# Designing a nanobody against a bacterial DUF4365 protein

The target is a bacterial DUF4365 domain-containing protein.

Target sequence: MFDYGIDGEVEFRDNSGQPSGRKIYVQLKSGNSYLRTRRSDGREIFDVKHERHLEYWLSQPVDVFLVIRQTDERTGEQTIRWMNVTSYLKNRSDKQSRQIVFDGEPLTMKAVWTLRDDYFPRRSSS

Starting nanobody, numbered sequentially like the target: QVQLVESGGGLVQAGGSLRLSCAASGSTEPFSWEGWYRQAPGKQRELVAAILAGLLIIYADSVKGRFTLSRDNAKNTVYLQMNSLKPEDTAVYYCNVVVRREYWGQGTQVTVSS

Here is the predicted structure of the unmutated complex.
């Protein structure tokens, strides 16, 4: 069994408050070893060992979000950031790279609601 | 300073149920992370279930369908409902939360006899 599992899913409610069937998947990584700073440009990089891991994420029926939980070892402060890795992989120019440039934002209630609103945009009103 | 009080552990026969509670005090800010880990003798501590950003709930594969994580906002308390317990669920269960820093409860023992 490959260790590329999905750690969780979220189903959004529609504008009537009912289950919508629209979901995202979440892959969680906790620890300080999952991101490295690339020396050439200072970007944070998530390294993928095998191309089939990227293919697995792209093959999912819904978008996969990579969630990375880190600890600042100097202060003990925790950061939890997330990134739509499906969209990233589809839109990047170097499709074969096993380096993911991690531009995740803080995982907050506001960020989750913003994503939900993208699935259920309000119609233009008159 | 966040303080966590865990309760609800104990001895139960296989197939039984327990509900663990983790009451938090000392913070009015929303938790970015809240959930449960467990550690069996001789094994590494593992994630059981967590609520991320108060909205996203994740479960370890070994507990999906049997355990339910929930919270009571008024009591600032997280619950782990554990049904259909198996001997392999035997462990010390730890509450873990993050506001800005990580906080751990003292641990509560769950023992499932066959």
């Amino acid at each position: 069994m490959f260790d590329y599992g999905i750690d969780g899913e979220v189903e959004f409610r529609d504008n009537s408050g009912q289950p919508s069937g629209r979901k995202i998947y979440v892959q969680l990584k906790s620890g300080n070893s999952y991101l490295r700073t690339r020396r050439s440009d200072g970007r944070e990089i998530f390294d993928v060992k095998h191309e089939r891991h990227l293919e697995y994420w792209l093959s999912q029926p819904v978008d996969v979000f990579l969630v990375i939980r880190q600890t600042d070892e100097r202060t003990g402060e925790q950061t939890i950031r997330w990134m739509n890795v499906t969209s990233y992989l589809k839109n990047r120019s170097d499709k074969q790279s096993r380096q993911i440039v991690f531009d995740g934002e803080p995982l907050t209630m506001k960020a989750v609601w913003t994503l939900r609103d993208d699935y259920f945009p309000r119609r233009s009103s008159s | 300073q966040v303080q966590l009080v865990e309760s609800g552990g104990g001895l139960v026969q296989a197939g039984g149920s327990l509900r663990l509670s983790c009451a938090a005090s000392g913070s009015t800010e929303p938790f970015s992370w809240e959930g449960w880990y467990r550690q069996a003798p001789g094994k590494q501590r593992e994630l059981v279930a967590a609520i991320l950003a108060g909205l996203l709930i994740i479960y370890a594969d070994s507990v999906k369908g049997r355990f339910t994580l929930s919270r009571d906002n008024a009591k600032n308390t997280v619950y782990l409902q554990m049904n259909s317990l198996k001997p392999e669920d035997t462990a010390v269960y730890y509450c873990n939360v993050v506001v800005r820093r990580e906080y751990w409860g003292q641990g509560t023992q769950v023992t499932v006899s066959s």

All structures here are computer models, and the binding outcomes are predictions drawn from them, not measurements.

1. Would you expect the nanobody mutations S32->T + L56->I + I58->S + R100->Y to destabilise the complex? Yes, it is predicted to be less stable, so the starting design remains the current lead. In CDR2, I56 reaches the target's V26 but lets go of L107 and V112. S58 trades contact with the target's G8 and L28 for a hydrogen bond to D7's backbone. Lost hydrophobic contact is a plausible cost, since T32 still only grazes the target and Y100 keeps the existing backbone bond.

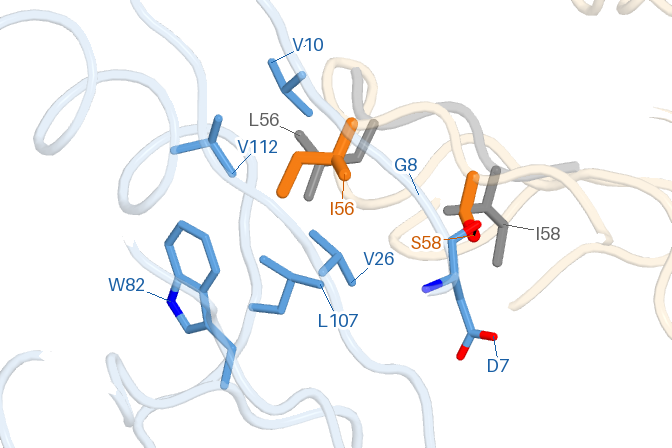
L56->I and I58->S near the target's D7, V10, L107 and V112, with old side chains gray, new ones orange and target residues blue. Here and below, any dashes link polar atoms that lie close in one sampled model; the text counts only contacts that most of the models share.

2. Does S32->Q + A53->F + V98->I gain or lose affinity? It loses a great deal of predicted affinity, and the model cannot place it reliably. The binder's small A53 sits against the target's L107 and T108, where a phenyl ring may not fit, though the mutations cannot be judged separately.

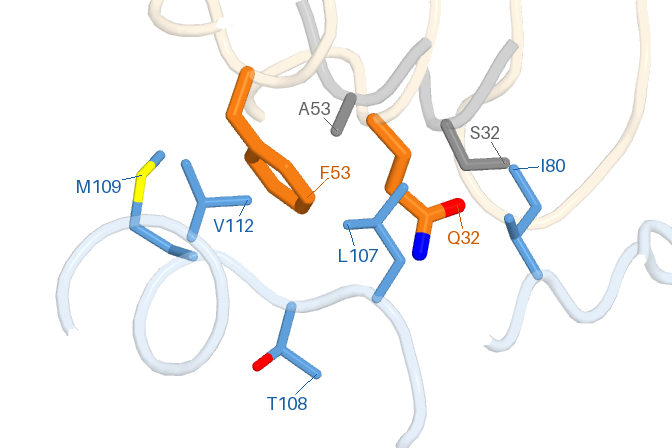
A53->F and S32->Q beside the target's I80, L107 and T108.

3. Is L55->R + I57->V a tighter or a looser binder than the current lead? Looser, by prediction. The binder's L55 rests on a helix bearing the target's M109, V112 and W113, and arginine keeps only V112. Position 57 stays peripheral, so the lost helix contact is the likelier cause.

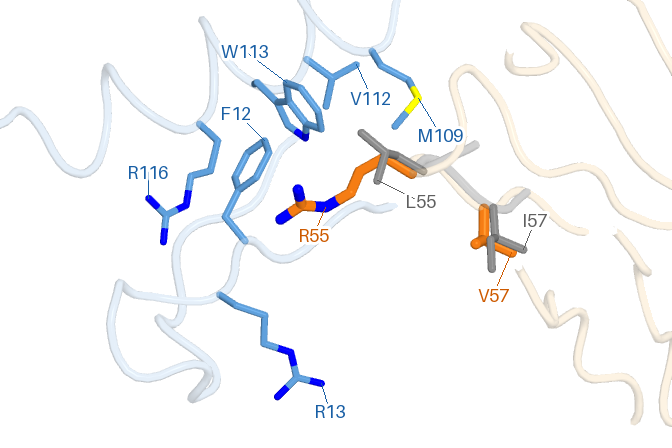
L55->R and I57->V near the target's M109, V112 and W113.

4. Up, down or flat: where does S32->E + W33->R + L56->R + N96->Q send binding? Far down in the prediction, with no trustworthy docked structure. Arginine at 33 would face the target's like-charged R69, and at 56 it would bring charge among the target's V10, W82, L107 and V112. Either could be costly.

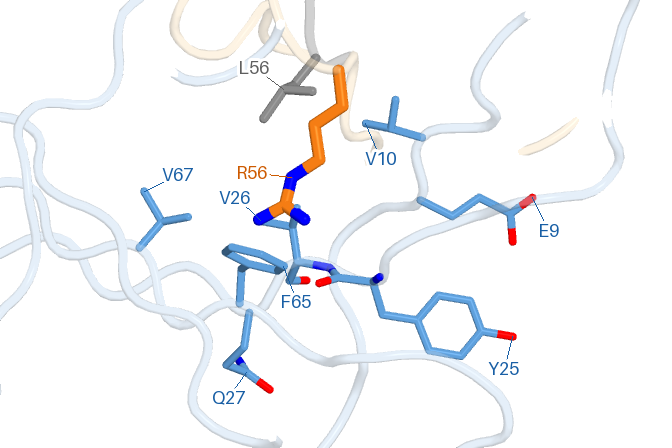
L56->R laid onto the earlier design's pose, near the target's E9, V10 and V26.

5. Does L55->E + I57->T + R101->H hold the target more tightly? The model says yes, and it becomes the current lead. E55 keeps leucine's contacts with the target's helix and adds a hydrogen bond to W113, a natural partner for a carboxylate. In CDR3, H101 preserves the bond to the target's T75 backbone and extends contact from G76 to E77, while T57 stays marginal. Both additions could contribute.

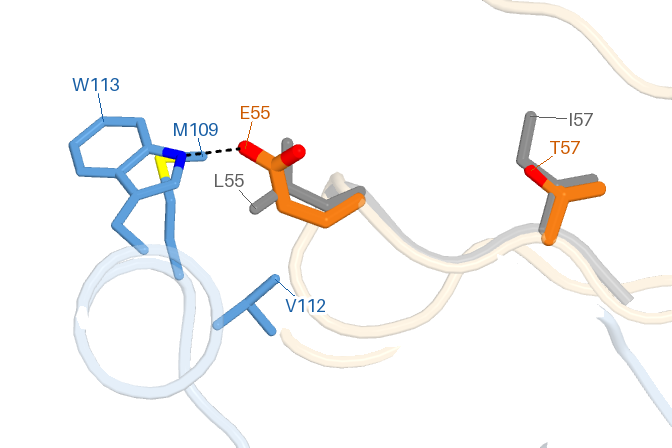
L55->E and I57->T with the target's M109, V112 and W113.

6. What is the expected effect of W33->E + L56->F? Much weaker predicted binding. In CDR1, E33 forms a salt bridge with the target's R69 but gives up tryptophan's contact with L28 and I80. F56 keeps leucine's partners and adds the target's I24 and V26. The new contacts apparently cannot make up for losing the ring at 33, or for possible crowding at 56.

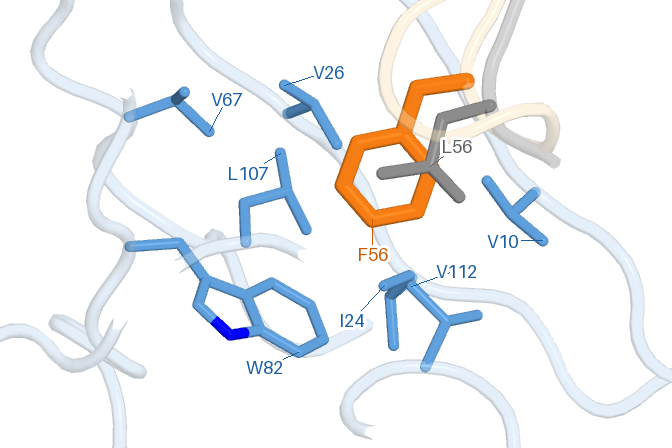
L56->F among the target's V10, I24, V26, W82, L107 and V112.

7. Should L52->D + T57->S destabilise the complex? Yes, severely in the model, which finds no convincing binding arrangement. The binder's L52 leans on the target's L107, and an aspartate there would press charge against a greasy side chain. That seems more damaging than trimming the peripheral T57.

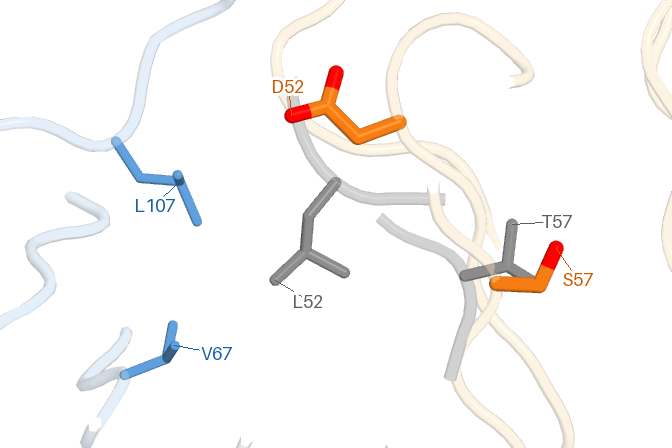
L52->D and T57->S laid onto the earlier design's pose, with the target's V67 and L107.

8. Is affinity gained or lost with E55->I + L56->Y? Predicted affinity falls sharply, and the placement becomes uncertain. Isoleucine cannot hydrogen-bond to the target's W113, and tyrosine brings bulk and a hydroxyl to the hydrophobic patch around the target's V10 and W82. Both are plausible liabilities.

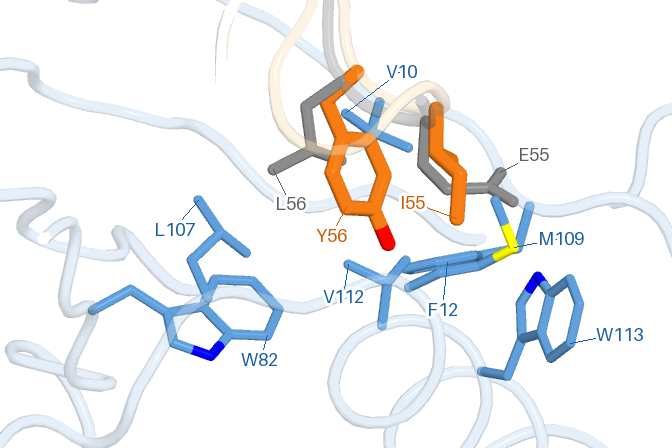
L56->Y and E55->I laid onto the earlier design's pose, near the target's V10, W82 and W113.

9. Does S32->Q + W33->F bind more tightly or more loosely? More tightly, the model predicts, and it takes over as the current lead. F33 stays against the target's R69 and I80 but leaves L28, while Q32 only brushes Q78 and I80. The binder's L52 also picks up the target's V67. The smaller ring may let the loops settle better, though the contacts alone hardly explain the gain.

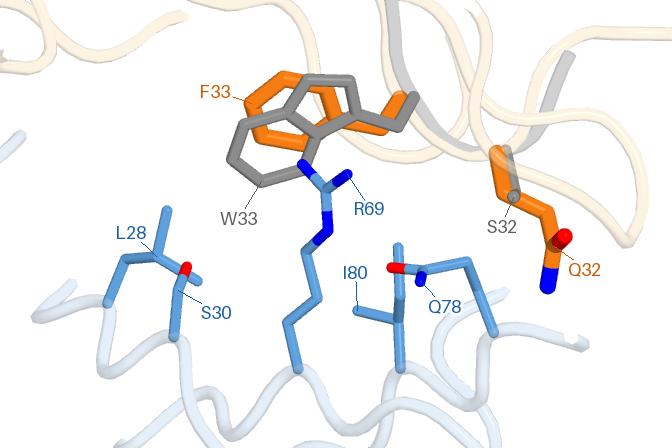
W33->F and S32->Q near the target's L28, R69, Q78 and I80.

10. Does binding go up, go down or stay flat with E55->I + I58->R + H101->D? Steeply down, by prediction, with no dependable pose. The variant removes the bond to the target's W113, puts charge where the binder's I58 meets the target's V26 and L28, and sets an acid beside the target's E77. Any of these could hurt.

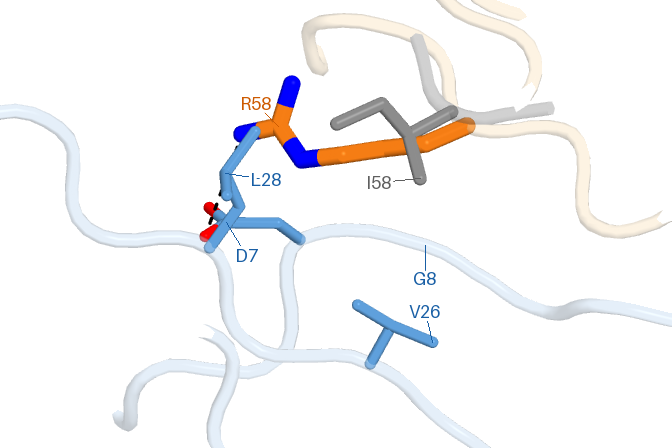
I58->R near the target's D7, G8, V26 and L28.

11. Does Y59->K + V98->Y + R100->N + H101->R tighten the grip? Seemingly not; the modelled grip loosens. K59 retains the backbone bond with the target's D7, and Y98 adds contact with E77 and a bond to Q78's backbone. But N100 loses its backbone pairing with the target's Q78, and R101 drifts from G76 and E77. The larger residue at 98 may be displacing the rest of CDR3.

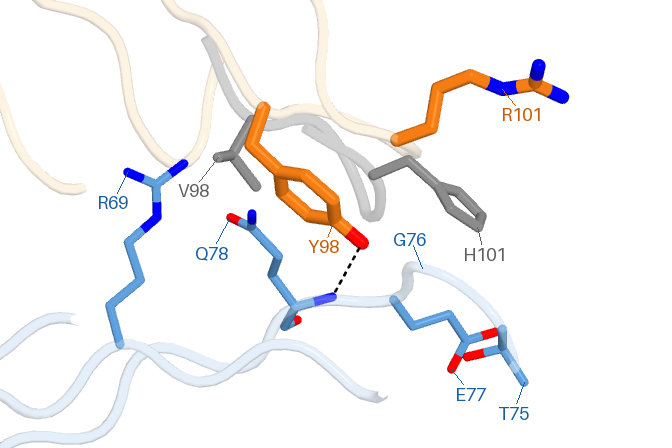
V98->Y and H101->R beside the target's G76, E77 and Q78.

12. What should L56->F + E102->Q do to binding? It is expected to diminish it. F56 reaches the target's F12, I24 and V26 but loses L107, whose backbone now bonds to the binder's Q32. Q102 reduces a salt bridge with the target's R69 to a neutral hydrogen bond. The lost charge pairing is a reasonable suspect, although F56 may share the blame.

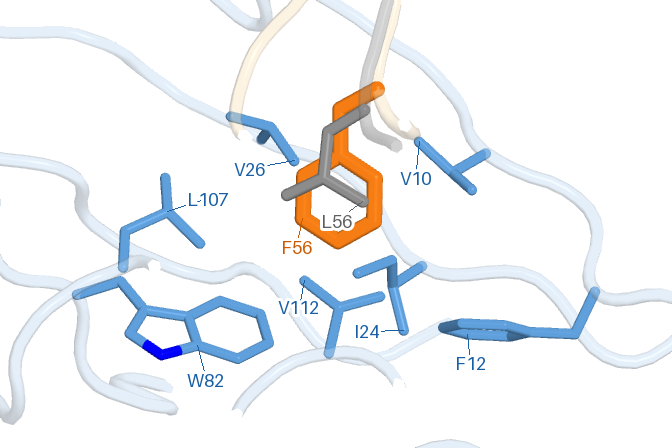
L56->F among the target's V10, F12, I24, V26, W82 and L107.

13. Would E55->N + H101->E make the complex less stable? Yes, much less, according to the model. The shorter N55 only skims the target's V112 and W113, losing the hydrogen bond. E101 makes just glancing contact with the target's T75 to E77, perhaps repelled by E77. Both loops seem to lose their footing.

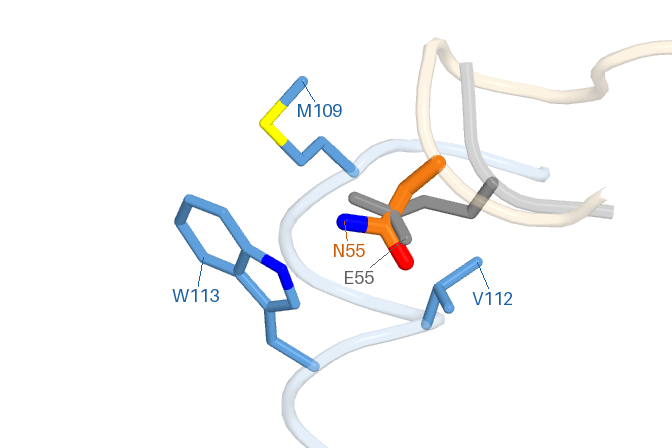
E55->N beside the target's M109, V112 and W113.

14. Does G54->E + I58->F + V98->I + V99->T gain or lose affinity? It gains predicted affinity and becomes the current lead. E54 reaches the target's M109, which glycine did not, and I98 spreads from Q78 to R69 and I80. F58 leaves the target's L28, which the binder's framework L47 takes up, while T99 makes no lasting contact. The added coverage seems to outweigh losses elsewhere, including the binder's L52 leaving V67, L56 leaving L107 and Y59 unpairing from D7.

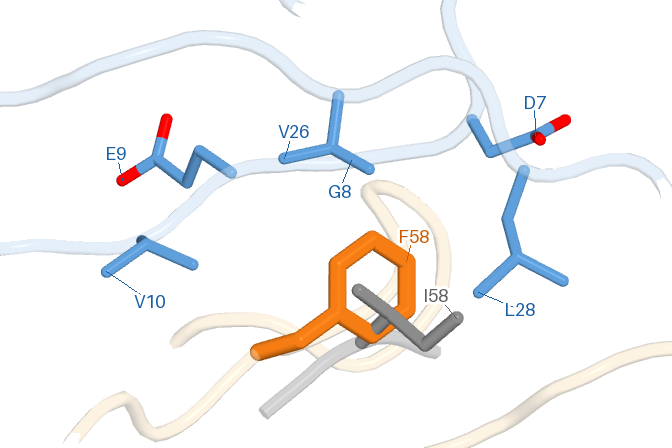
I58->F near the target's D7, G8, V26 and L28.

15. Is F33->Y + L52->A + T57->I + E102->I tighter or looser? Far looser in the prediction, and its position on the target is unresolved. A52 offers less surface to the target's L107, I102 cannot pair with R69, and Y33 adds a hydroxyl near R69 and I80. Several supports are probably disturbed at once.

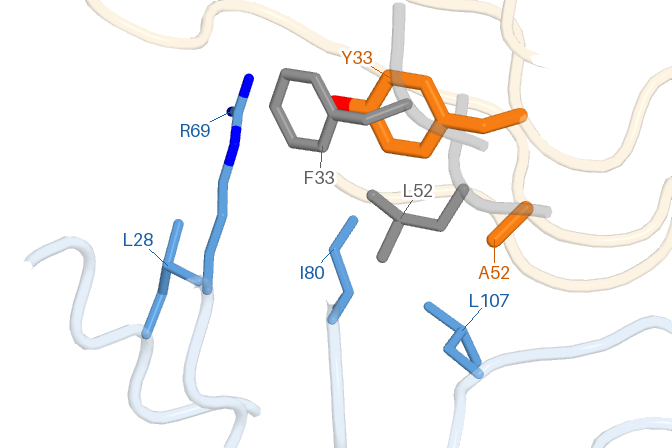
F33->Y and L52->A near the target's R69, I80 and L107.

16. Up, down or flat for Q32->W + T57->N? Predicted binding goes a long way down. N57 gains hydrogen bonds to the target's E11 backbone and R13, but W32 leaves I80 and only brushes L107. The binder's F33 and Y37 both lose the target's R69, and its D61 unpairs from D7. This suggests the nanobody shifts away from its anchors.

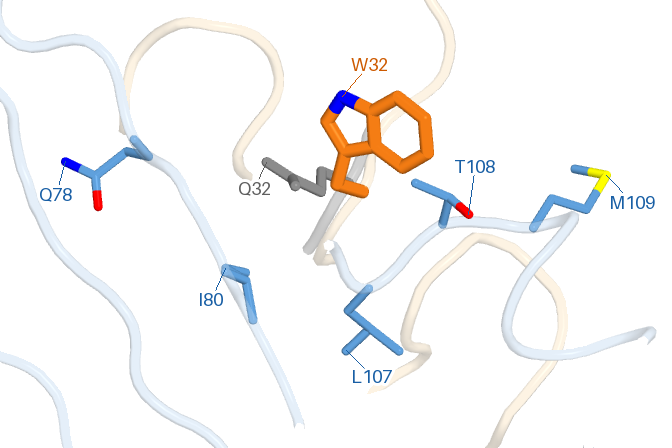
Q32->W near the target's Q78, I80 and L107.

17. Does A53->P + Y59->R hold on more firmly? No, the modelled hold is much weaker. P53 adds the target's M109, R59 forms a salt bridge with E11, and the binder's E54 gains V112 and W113. Meanwhile the binder's Q32, F33 and L47 lose the target's I80, R69 and L28, respectively. Proline may reshape CDR2, favoring the helix at the expense of the strands.

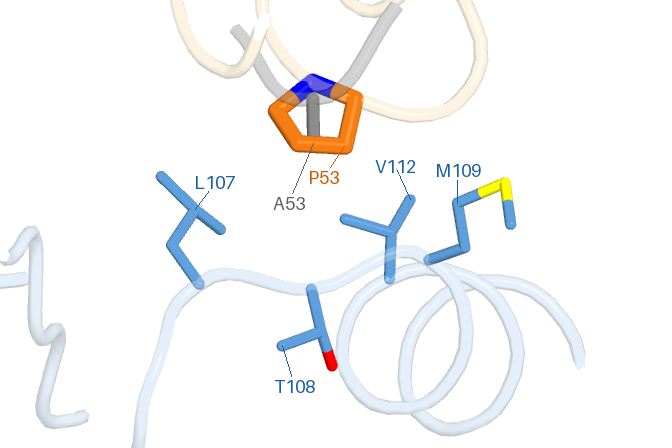
A53->P beside the target's L107, T108, M109 and V112.

18. What effect is expected from E54->A + E102->P? A large drop in predicted binding. A54 hardly reaches the target's M109. P102 keeps the target's Q78 but cannot form the salt bridge with R69, and the binder's F33 loses R69 too. Once again, a loosened hold on that arginine is a likely contributor.

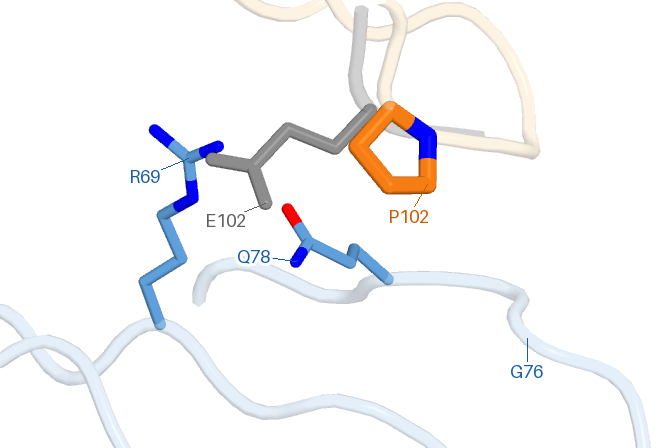
E102->P near the target's R69, G76 and Q78.

The best design is variant 14, carrying S32->Q + W33->F + G54->E + L55->E + I57->T + I58->F + V98->I + V99->T + R101->H. It has a confidently modelled interface and is predicted to bind far better than the start.

Final sequence: QVQLVESGGGLVQAGGSLRLSCAASGSTEPFQFEGWYRQAPGKQRELVAAILAEELTFYADSVKGRFTLSRDNAKNTVYLQMNSLKPEDTAVYYCNVITRHEYWGQGTQVTVSS

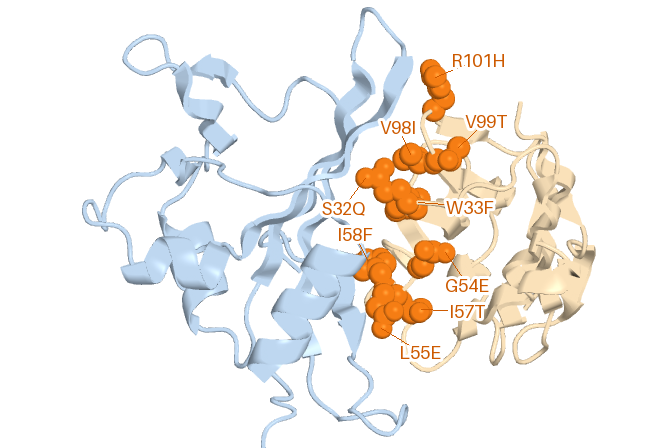
The final complex, with the target pale blue, the binder pale orange and side chains that differ from the start as orange spheres.

Because mutations came in groups, individual preferences are inferences. The predictions favor surrounding the target's R69 with an acid at binder position 102, hydrogen bonds from Y37 and N96, and hydrophobic phenylalanine at 33 and isoleucine at 98, both of which also cover the target's I80. Nearby, the binder's R100 pairs with the target's Q78 backbone and forms a salt bridge with E77, while H101 lies along T75 to E77.

In CDR2, the predictions favor leucine at 52 and a small alanine at 53 against the target's L107, and leucine at 56 against V10, F12, W82 and V112. Position 58 suits a hydrophobic side chain near the target's V26. Glutamates at 54 and 55 are long enough to reach the target's helix, with E55 bonding to W113.

The predictions argue against charge at binder positions 33, 52, 56 and 58, acids at 101, larger residues at 53 and 56, and new peripheral bonds that come at the cost of the hold on the target's R69.